The target is a response regulator from a Chloroflexota bacterium.

Target sequence: MATIVFCEDQGVVRELIWVAMKPTPHLIKVAADGQEGLELIVRMRPQLIVTDVVMPRMGGFKLAAAVRHAASLRHIPIVFMTASLQPDEIGQFAAHGAIAHIAKPFSPNELRETISDVLTGTRQHMDARFATVR

Starting nanobody, numbered sequentially along the chain: QVQLQESGGGLVQAGGSLRLSCAVSGIIFSASDFYWYRQAPGKQRELVAIILTDDSTFYADSAKGRFTISRDNTKNTVYLQMDNLKPEDTAVYYCNADYRGFFYWGQGTQVTVSS

The predicted pose of the binder on its target:
């Protein structure tokens, strides 16, 4: 069981996240923008952050930067959800310290599989630098 | 275990050339997109070049015309040919793979360009 914070401004996608995560043992919270998301992250200290890139008030890149700046939060893995297929935009996820990305639209199974891979330590082969690059 | 191991860095005079290599194991090489990044001391890591599974490429403005990314699927190796090097190219260069939406990093290789 893990605590996961999702940040997604579109209600239909938030409903998909709830449906996808219902059969899992994880405690999930879904924020409607990056500002609400950051407040939840500070309060709940999740094991995983999953965020859209474009959101009102605070987008995903700004959220990721805030998380990576704070010593107590900067180790939390970040996954970006994106509709973009542009390689240079995807490359910016890695530059912002994301461990992974998932394409929108995603199925419930695709979301659960990505989350399971992150949480079970499949990415333990990755250099710890993914979380701490300055 | 996924491994990306960079080599080929070193000290070079301005105007010179270097070829970086990135040896890859633990993922399906032909199914991965590969990236080169660099990071100078005190600066943010920046994207340099991309090669996709179909061999299409993309370059940052600072690299266009001077740097060439390539790969050899038979050797599971990615290359960065760097020509006409300038002191501002001095950085640690990192190889990165995007395999099925997950990022994997190498340890980096130092490139130093003296004036």
């Amino acid at each position: 069981m893990a605590t996961i914070v999702f940040c997604e401004d579109q209600g239909v996608v938030r409903e998909l996240i709830w449906v996808a995560m219902k059969p899992t043992p994880h405690l999930i919270k879904v924020a409607a923008d990056g500002q609400e998301g950051l407040e939840l992250i500070v309060r709940m200290r999740p094991q995983l952050i999953v965020t859209d890139v474009v959101m009102p008030r605070m987008g995903g890149f700004k959220l990721a930067a805030a998380v990576r700046h704070a010593a107590s939060l900067r180790h939390i893995p970040i996954v970006f959800m994106t509709a973009s297929l542009q390689p240079d935009e995807i490359g910016q996820f890695a530059a912002h310290g994301a461990i992974a990305h998932i394409a929108k639209p995603f199925s419930p199974n695709e979301l659960r599989e990505t989350i399971s891979d992150v949480l079970t330590g499949t990415r333990q082969h990755m250099d710890a630098r993914f979380a701490t690059v300055r | 275990q996924v491994q990306l191991q960079e080599s080929g860095g070193g000290l070079v005079q301005a105007g010179g050339s270097l070829r970086l290599s990135c040896a890859v194991s633990g993922i399906i090489f032909s199914a991965s997109d590969f990236y080169w990044y660099r990071q100078a001391p005190g600066k943010q890591r920046e994207l340099v070049a991309i090669i996709l599974t179909d061999d299409s490429t993309f370059y940052a403005d600072s690299a266009k015309g001077r740097f060439t990314i390539s790969r050899d699927n038979t050797k599971n190796t990615v290359y960065l040919q760097m020509d006409n090097l300038k002191p501002e190219d001095t950085a640690v260069y990192y190889c990165n793979a995007d395999y099925r939406g997950f990022f994997y990093w190498g340890q980096g290789t130092q490139v130093t360009v003296s004036s």

All structures and outcomes here are computed, so every statement about binding is a prediction with no affinity measurement behind it.

The first step, F103W in the nanobody's CDR3, is predicted to be strongly deleterious. In the parent sequence (the best design so far), F103 lies against target residues I90, F93, A94, A98, I99, A100 and H101, and its backbone hydrogen-bonds to that of the target's I99. With tryptophan, the complex can no longer be modelled reliably. This largely nonpolar site probably fits a phenyl ring closely and lacks room for the larger indole.

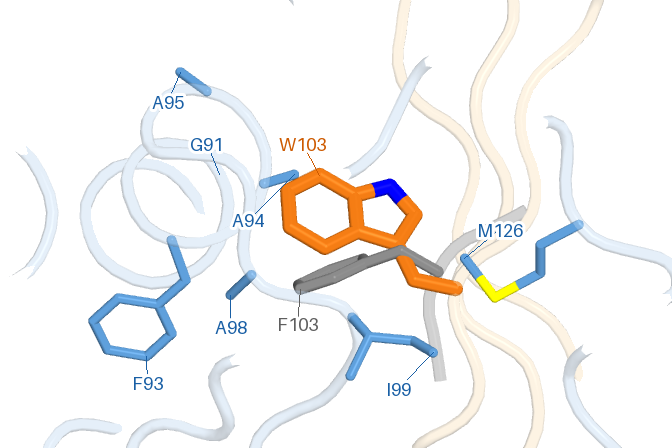
F103W overlaid on the parent's pose near target F93, A94, A98 and I99, with the old side chain gray, the new one orange and target residues blue. In every panel, a dashed line is a polar contact in that particular model; some don't hold up in repeat predictions, and the text doesn't count them.

With G101E, the modelled interface deteriorates sharply. The binder's G101 pairs with the target's H101 through a backbone hydrogen bond, and the variant has no dependable placement on the target. Glutamate could in principle make the same bond, but it brings a negative charge close to an acidic stretch of target helix that includes D117. Repulsion is a plausible cause.

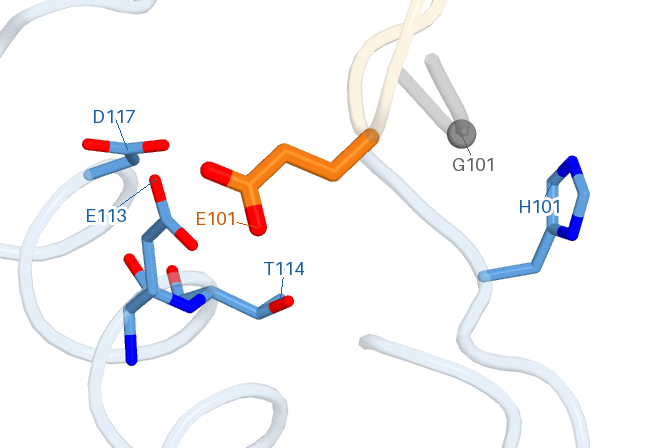
G101E overlaid on the parent's pose, with target H101, E113, T114 and D117.

Y35I, in CDR1, is expected to give a much weaker binder. The tyrosine rests on the target's G91, a helical position where the absence of a side chain lets a flat ring approach the backbone. Isoleucine leaves the binding mode unresolved, perhaps because its short, branched shape cannot cover that surface.

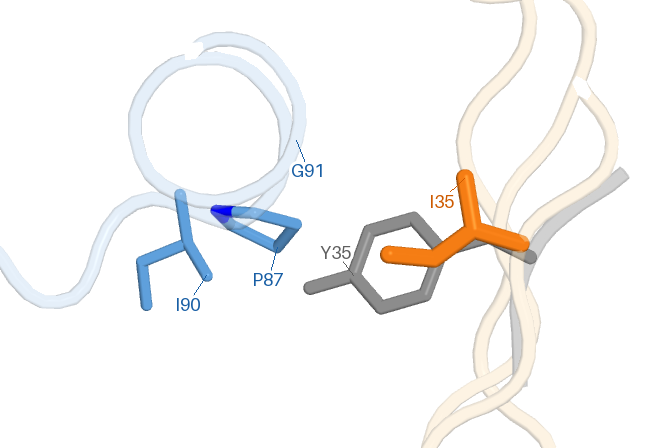
Y35I, shown with target P87, I90 and G91.

The swap F102V makes the modelled interface deteriorate markedly. F102, in CDR3, bridges A100 on a target strand and T114, D117 and V118 on a target helix. No convincing complex emerges with valine. It is still hydrophobic, but probably too small to span these two elements.

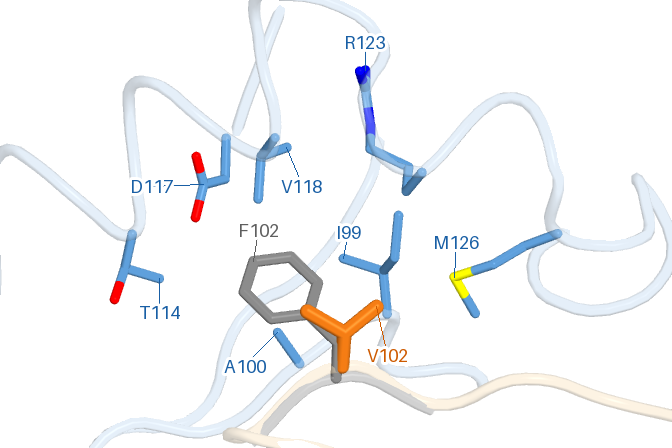
F102V overlaid on the parent's pose, with target A100, T114, D117 and V118.

In CDR2, L52Y is predicted to be deleterious, though less severely than the preceding swaps. Leucine meets the target's P87 in a simple nonpolar contact, while the tyrosine variant cannot be positioned with confidence. Aromatic rings often pair well with proline, but here the longer, more rigid side chain may not fit the available space.

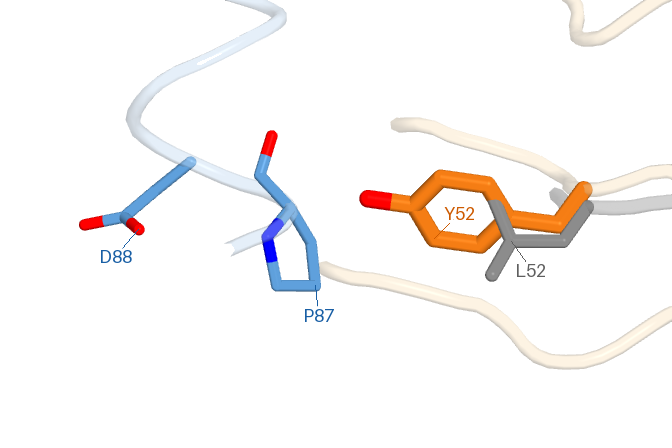
L52Y beside target P87 and D88.

F103E is expected to produce a far weaker binder. It takes the ring out of the site formed by the target's I90, F93, A94 and their neighbours, and no reliable arrangement of the two proteins remains. A carboxylate there would have to shed water with little compensation. Together with the tryptophan result, this suggests that both shape and nonpolar character matter.

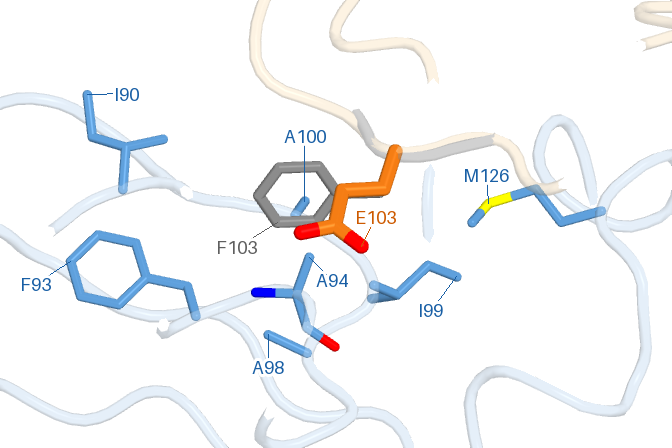
F103E overlaid on the parent's pose among target I90, F93, A94, A98 and I99.

For F102R, the prediction is strongly deleterious. Arginine might seem a natural partner for the target's D117, but the model offers no trustworthy complex in which to see such a pair. The original ring also covers the target's A100 and V118. A flexible, charged chain apparently replaces that broad nonpolar face no better than valine does.

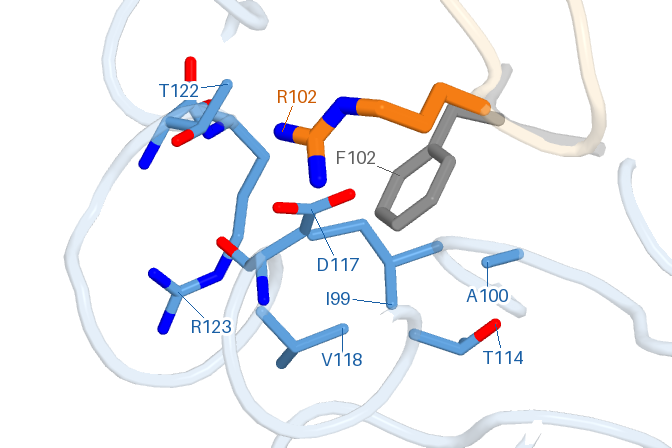
F102R overlaid on the parent's pose, with target A100, T114, D117, V118 and R123.

With G101N, the modelled interface improves. Asparagine keeps the backbone hydrogen bond to the target's H101 and also settles against that residue, which glycine does not. The position evidently has room for a side chain, and a neutral amide seems to add contact without the charge that glutamate brings. N101 becomes part of the parent sequence.

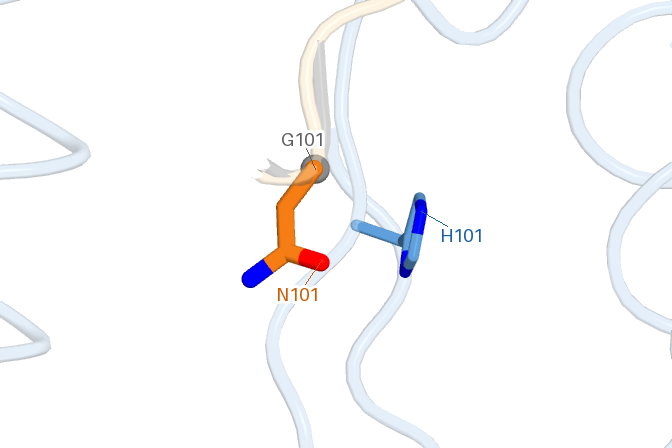
G101N next to target H101.

Y35W is expected to make a considerably weaker binder. Tryptophan keeps an aromatic face where tyrosine covers the target's G91, yet the variant finds no well-defined binding mode. Since isoleucine also fares badly, the position appears to need something close to tyrosine's dimensions, and possibly its hydroxyl. The parent sequence retains Y35.

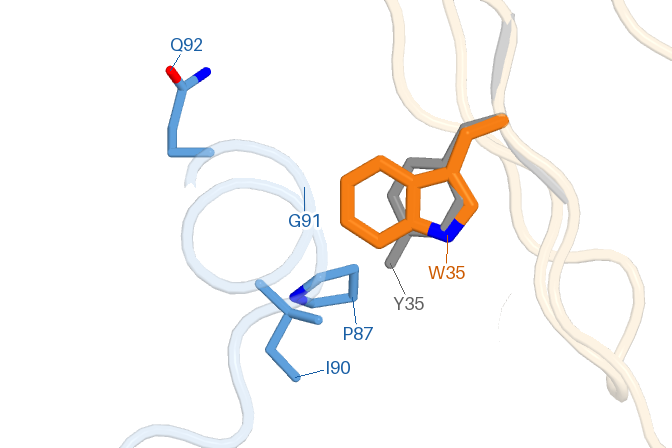
Y35W overlaid on the parent's pose, with target P87, I90, G91 and Q92.

On introducing I50F in CDR2, the modelled interface deteriorates substantially. Phenylalanine touches the target's P87 and D88, just as isoleucine does. Elsewhere, the binder's Y35 gains a hydrogen bond to the backbone of P87, while the binder's F58 loses its contact with that proline. The larger ring may crowd its neighbours, although these small shifts do not readily account for so large a loss.

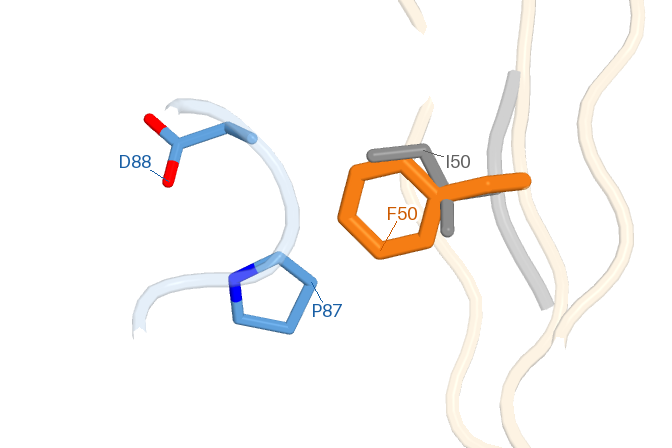
I50F beside target P87 and D88.

F58K, also in CDR2, is predicted to be strongly beneficial. Lysine keeps the phenylalanine's contact with the target's P87, and the binder's Y35 acquires a hydrogen bond to the P87 backbone. That bond also appears with I50F, so it is unlikely to explain the gain alone. Lysine offers a hydrocarbon stem for the proline and a positive charge near the target's D88. Electrostatic attraction is thus a reasonable inference, although no salt bridge is seen at this step. K58 joins N101 in the parent sequence.

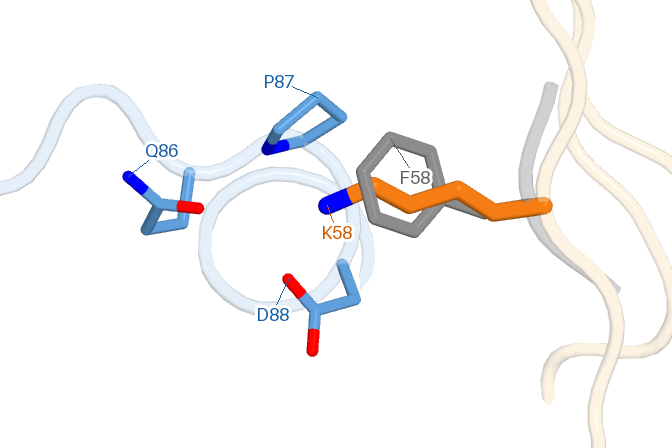
F58K, shown with target Q86, P87 and D88.

The swap N96P, at the base of CDR3, is expected to yield a much weaker binder. Asparagine only grazes the target's A94, and proline makes no persistent contact. Farther away, the binder's framework residue L47 loses its contact with the target's D88. Proline restricts the backbone and removes an amide hydrogen, so it may distort the base of the loop and alter how the whole nanobody sits.

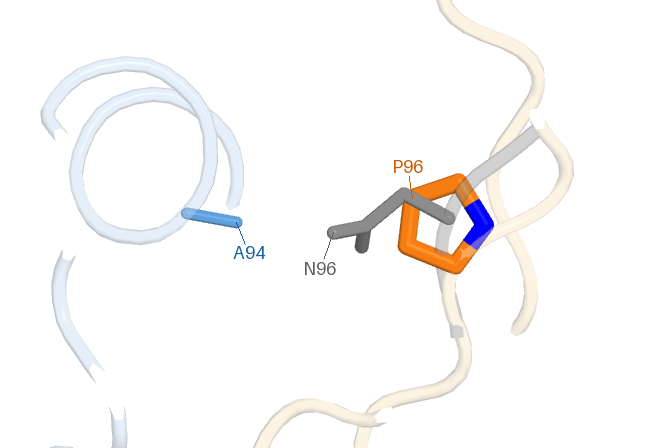
N96P near target A94.

N101D is predicted to be highly deleterious. Asparagine both hydrogen-bonds through its backbone to the target's H101 and leans on it, whereas aspartate leaves the complex poorly determined. The two side chains are almost the same shape, which points to charge as the cause. The glutamate result agrees: this position accepts glycine or a neutral amide, but neither acid.

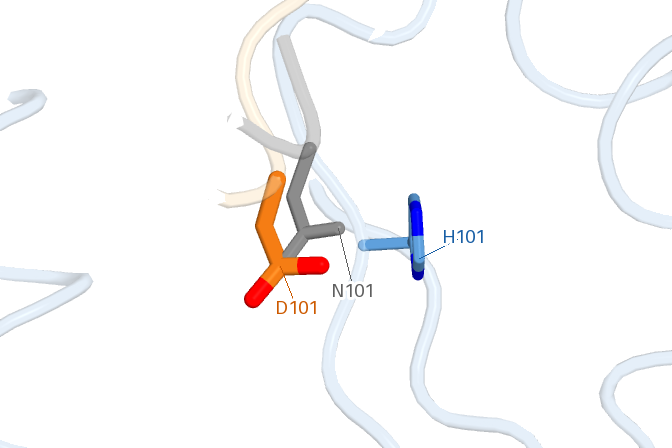
N101D next to target H101.

In CDR1, I27N is predicted to be neutral. Neither isoleucine nor asparagine makes lasting contact with the target, which probably explains why a considerable change in polarity matters so little. The parent sequence keeps I27.

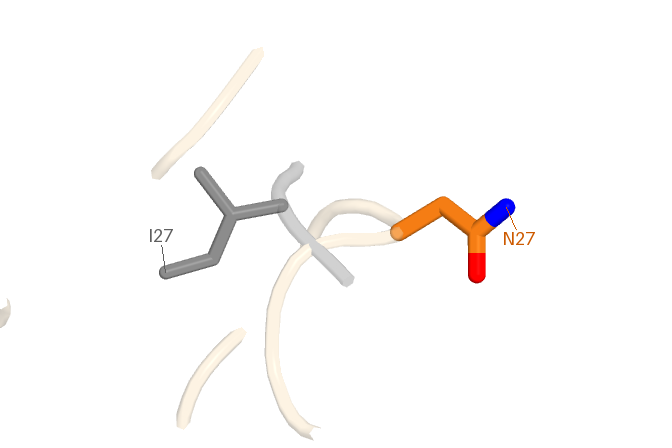
I27N, with the parent binder overlaid on the variant's pose and no target residue close enough to draw.

D33N, also in CDR1, is expected to give a stronger binder. Neither the old nor the new residue engages the target consistently, so direct contacts do not explain the result. Removing a negative charge might ease longer-range repulsion from acidic target residues, or it might influence the conformation of the binder's loops. N33 is carried forward.

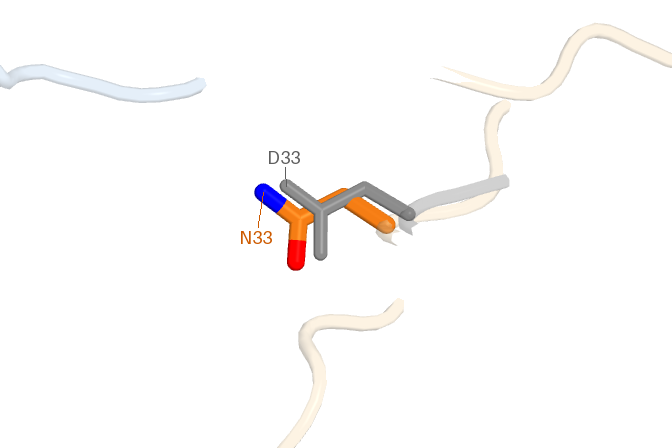
D33N, with no target residue close enough to draw.

With F103I, the modelled interface deteriorates severely. Isoleucine preserves hydrophobicity in the site lined by the target's I90, F93, A94 and I99, but no credible complex results. Tryptophan, glutamate and isoleucine all lose heavily here, suggesting that the site selects for the size and flatness of a phenyl ring. F103 stays.

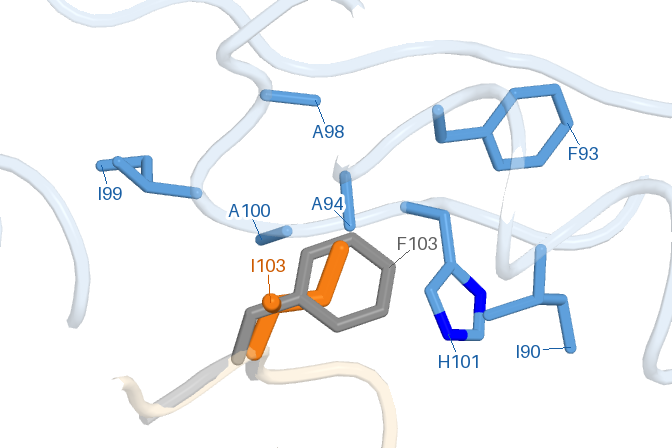
F103I among target I90, F93, A94, A98, I99, A100 and H101.

The best design overall is D33N+F58K+G101N, which is expected to be a much stronger binder than the starting nanobody.

Its sequence: QVQLQESGGGLVQAGGSLRLSCAVSGIIFSASNFYWYRQAPGKQRELVAIILTDDSTKYADSAKGRFTISRDNTKNTVYLQMDNLKPEDTAVYYCNADYRNFFYWGQGTQVTVSS

Its interface is modelled with confidence. In this complex the binder's K58 forms a salt bridge with the target's D88, supporting the electrostatic reading of that swap. The binder's Y35 and Y37 hydrogen-bond to the target backbone at P87 and G91, respectively, and its D98 and W105 hydrogen-bond to the target's H101 and D127. Some like charges remain close together, with binder R45 near target R129 and binder R100 near target R123. Neither position was varied, so any cost is unknown.

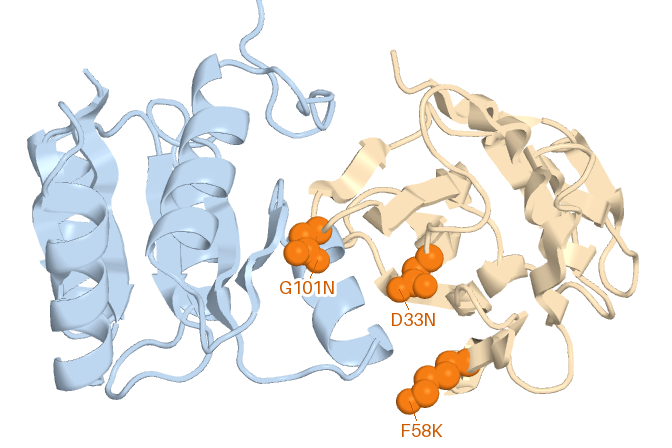
The whole final complex, with the target pale blue, the binder pale orange and the side chains that differ from the start as orange spheres.

For this target, the predictions favor a CDR3 anchored by phenylalanines: F103 in the nonpolar site around the target's I90, F93 and A94, and F102 across the target's A100, T114 and V118. Backbone hydrogen bonds to the target's I99 and H101 accompany these rings, and a neutral asparagine is the best of the residues tried at binder position 101. Along the target helix running from P87 to A95, the models prefer tyrosine at binder position 35, aliphatic side chains at 50 and 52, and lysine at 58 within reach of the target's D88. Away from direct contact, asparagine is preferred to aspartate at binder position 33, while position 27 tolerates either residue tried.

The predictions argue against resizing or charging the anchoring rings, replacing Y35 with a branched or bulkier residue, putting aromatics at binder positions 50 and 52, placing an acid at 101, or introducing proline at 96. Each predicted gain leaves the anchors intact and comes from a polar swap that adds no negative charge.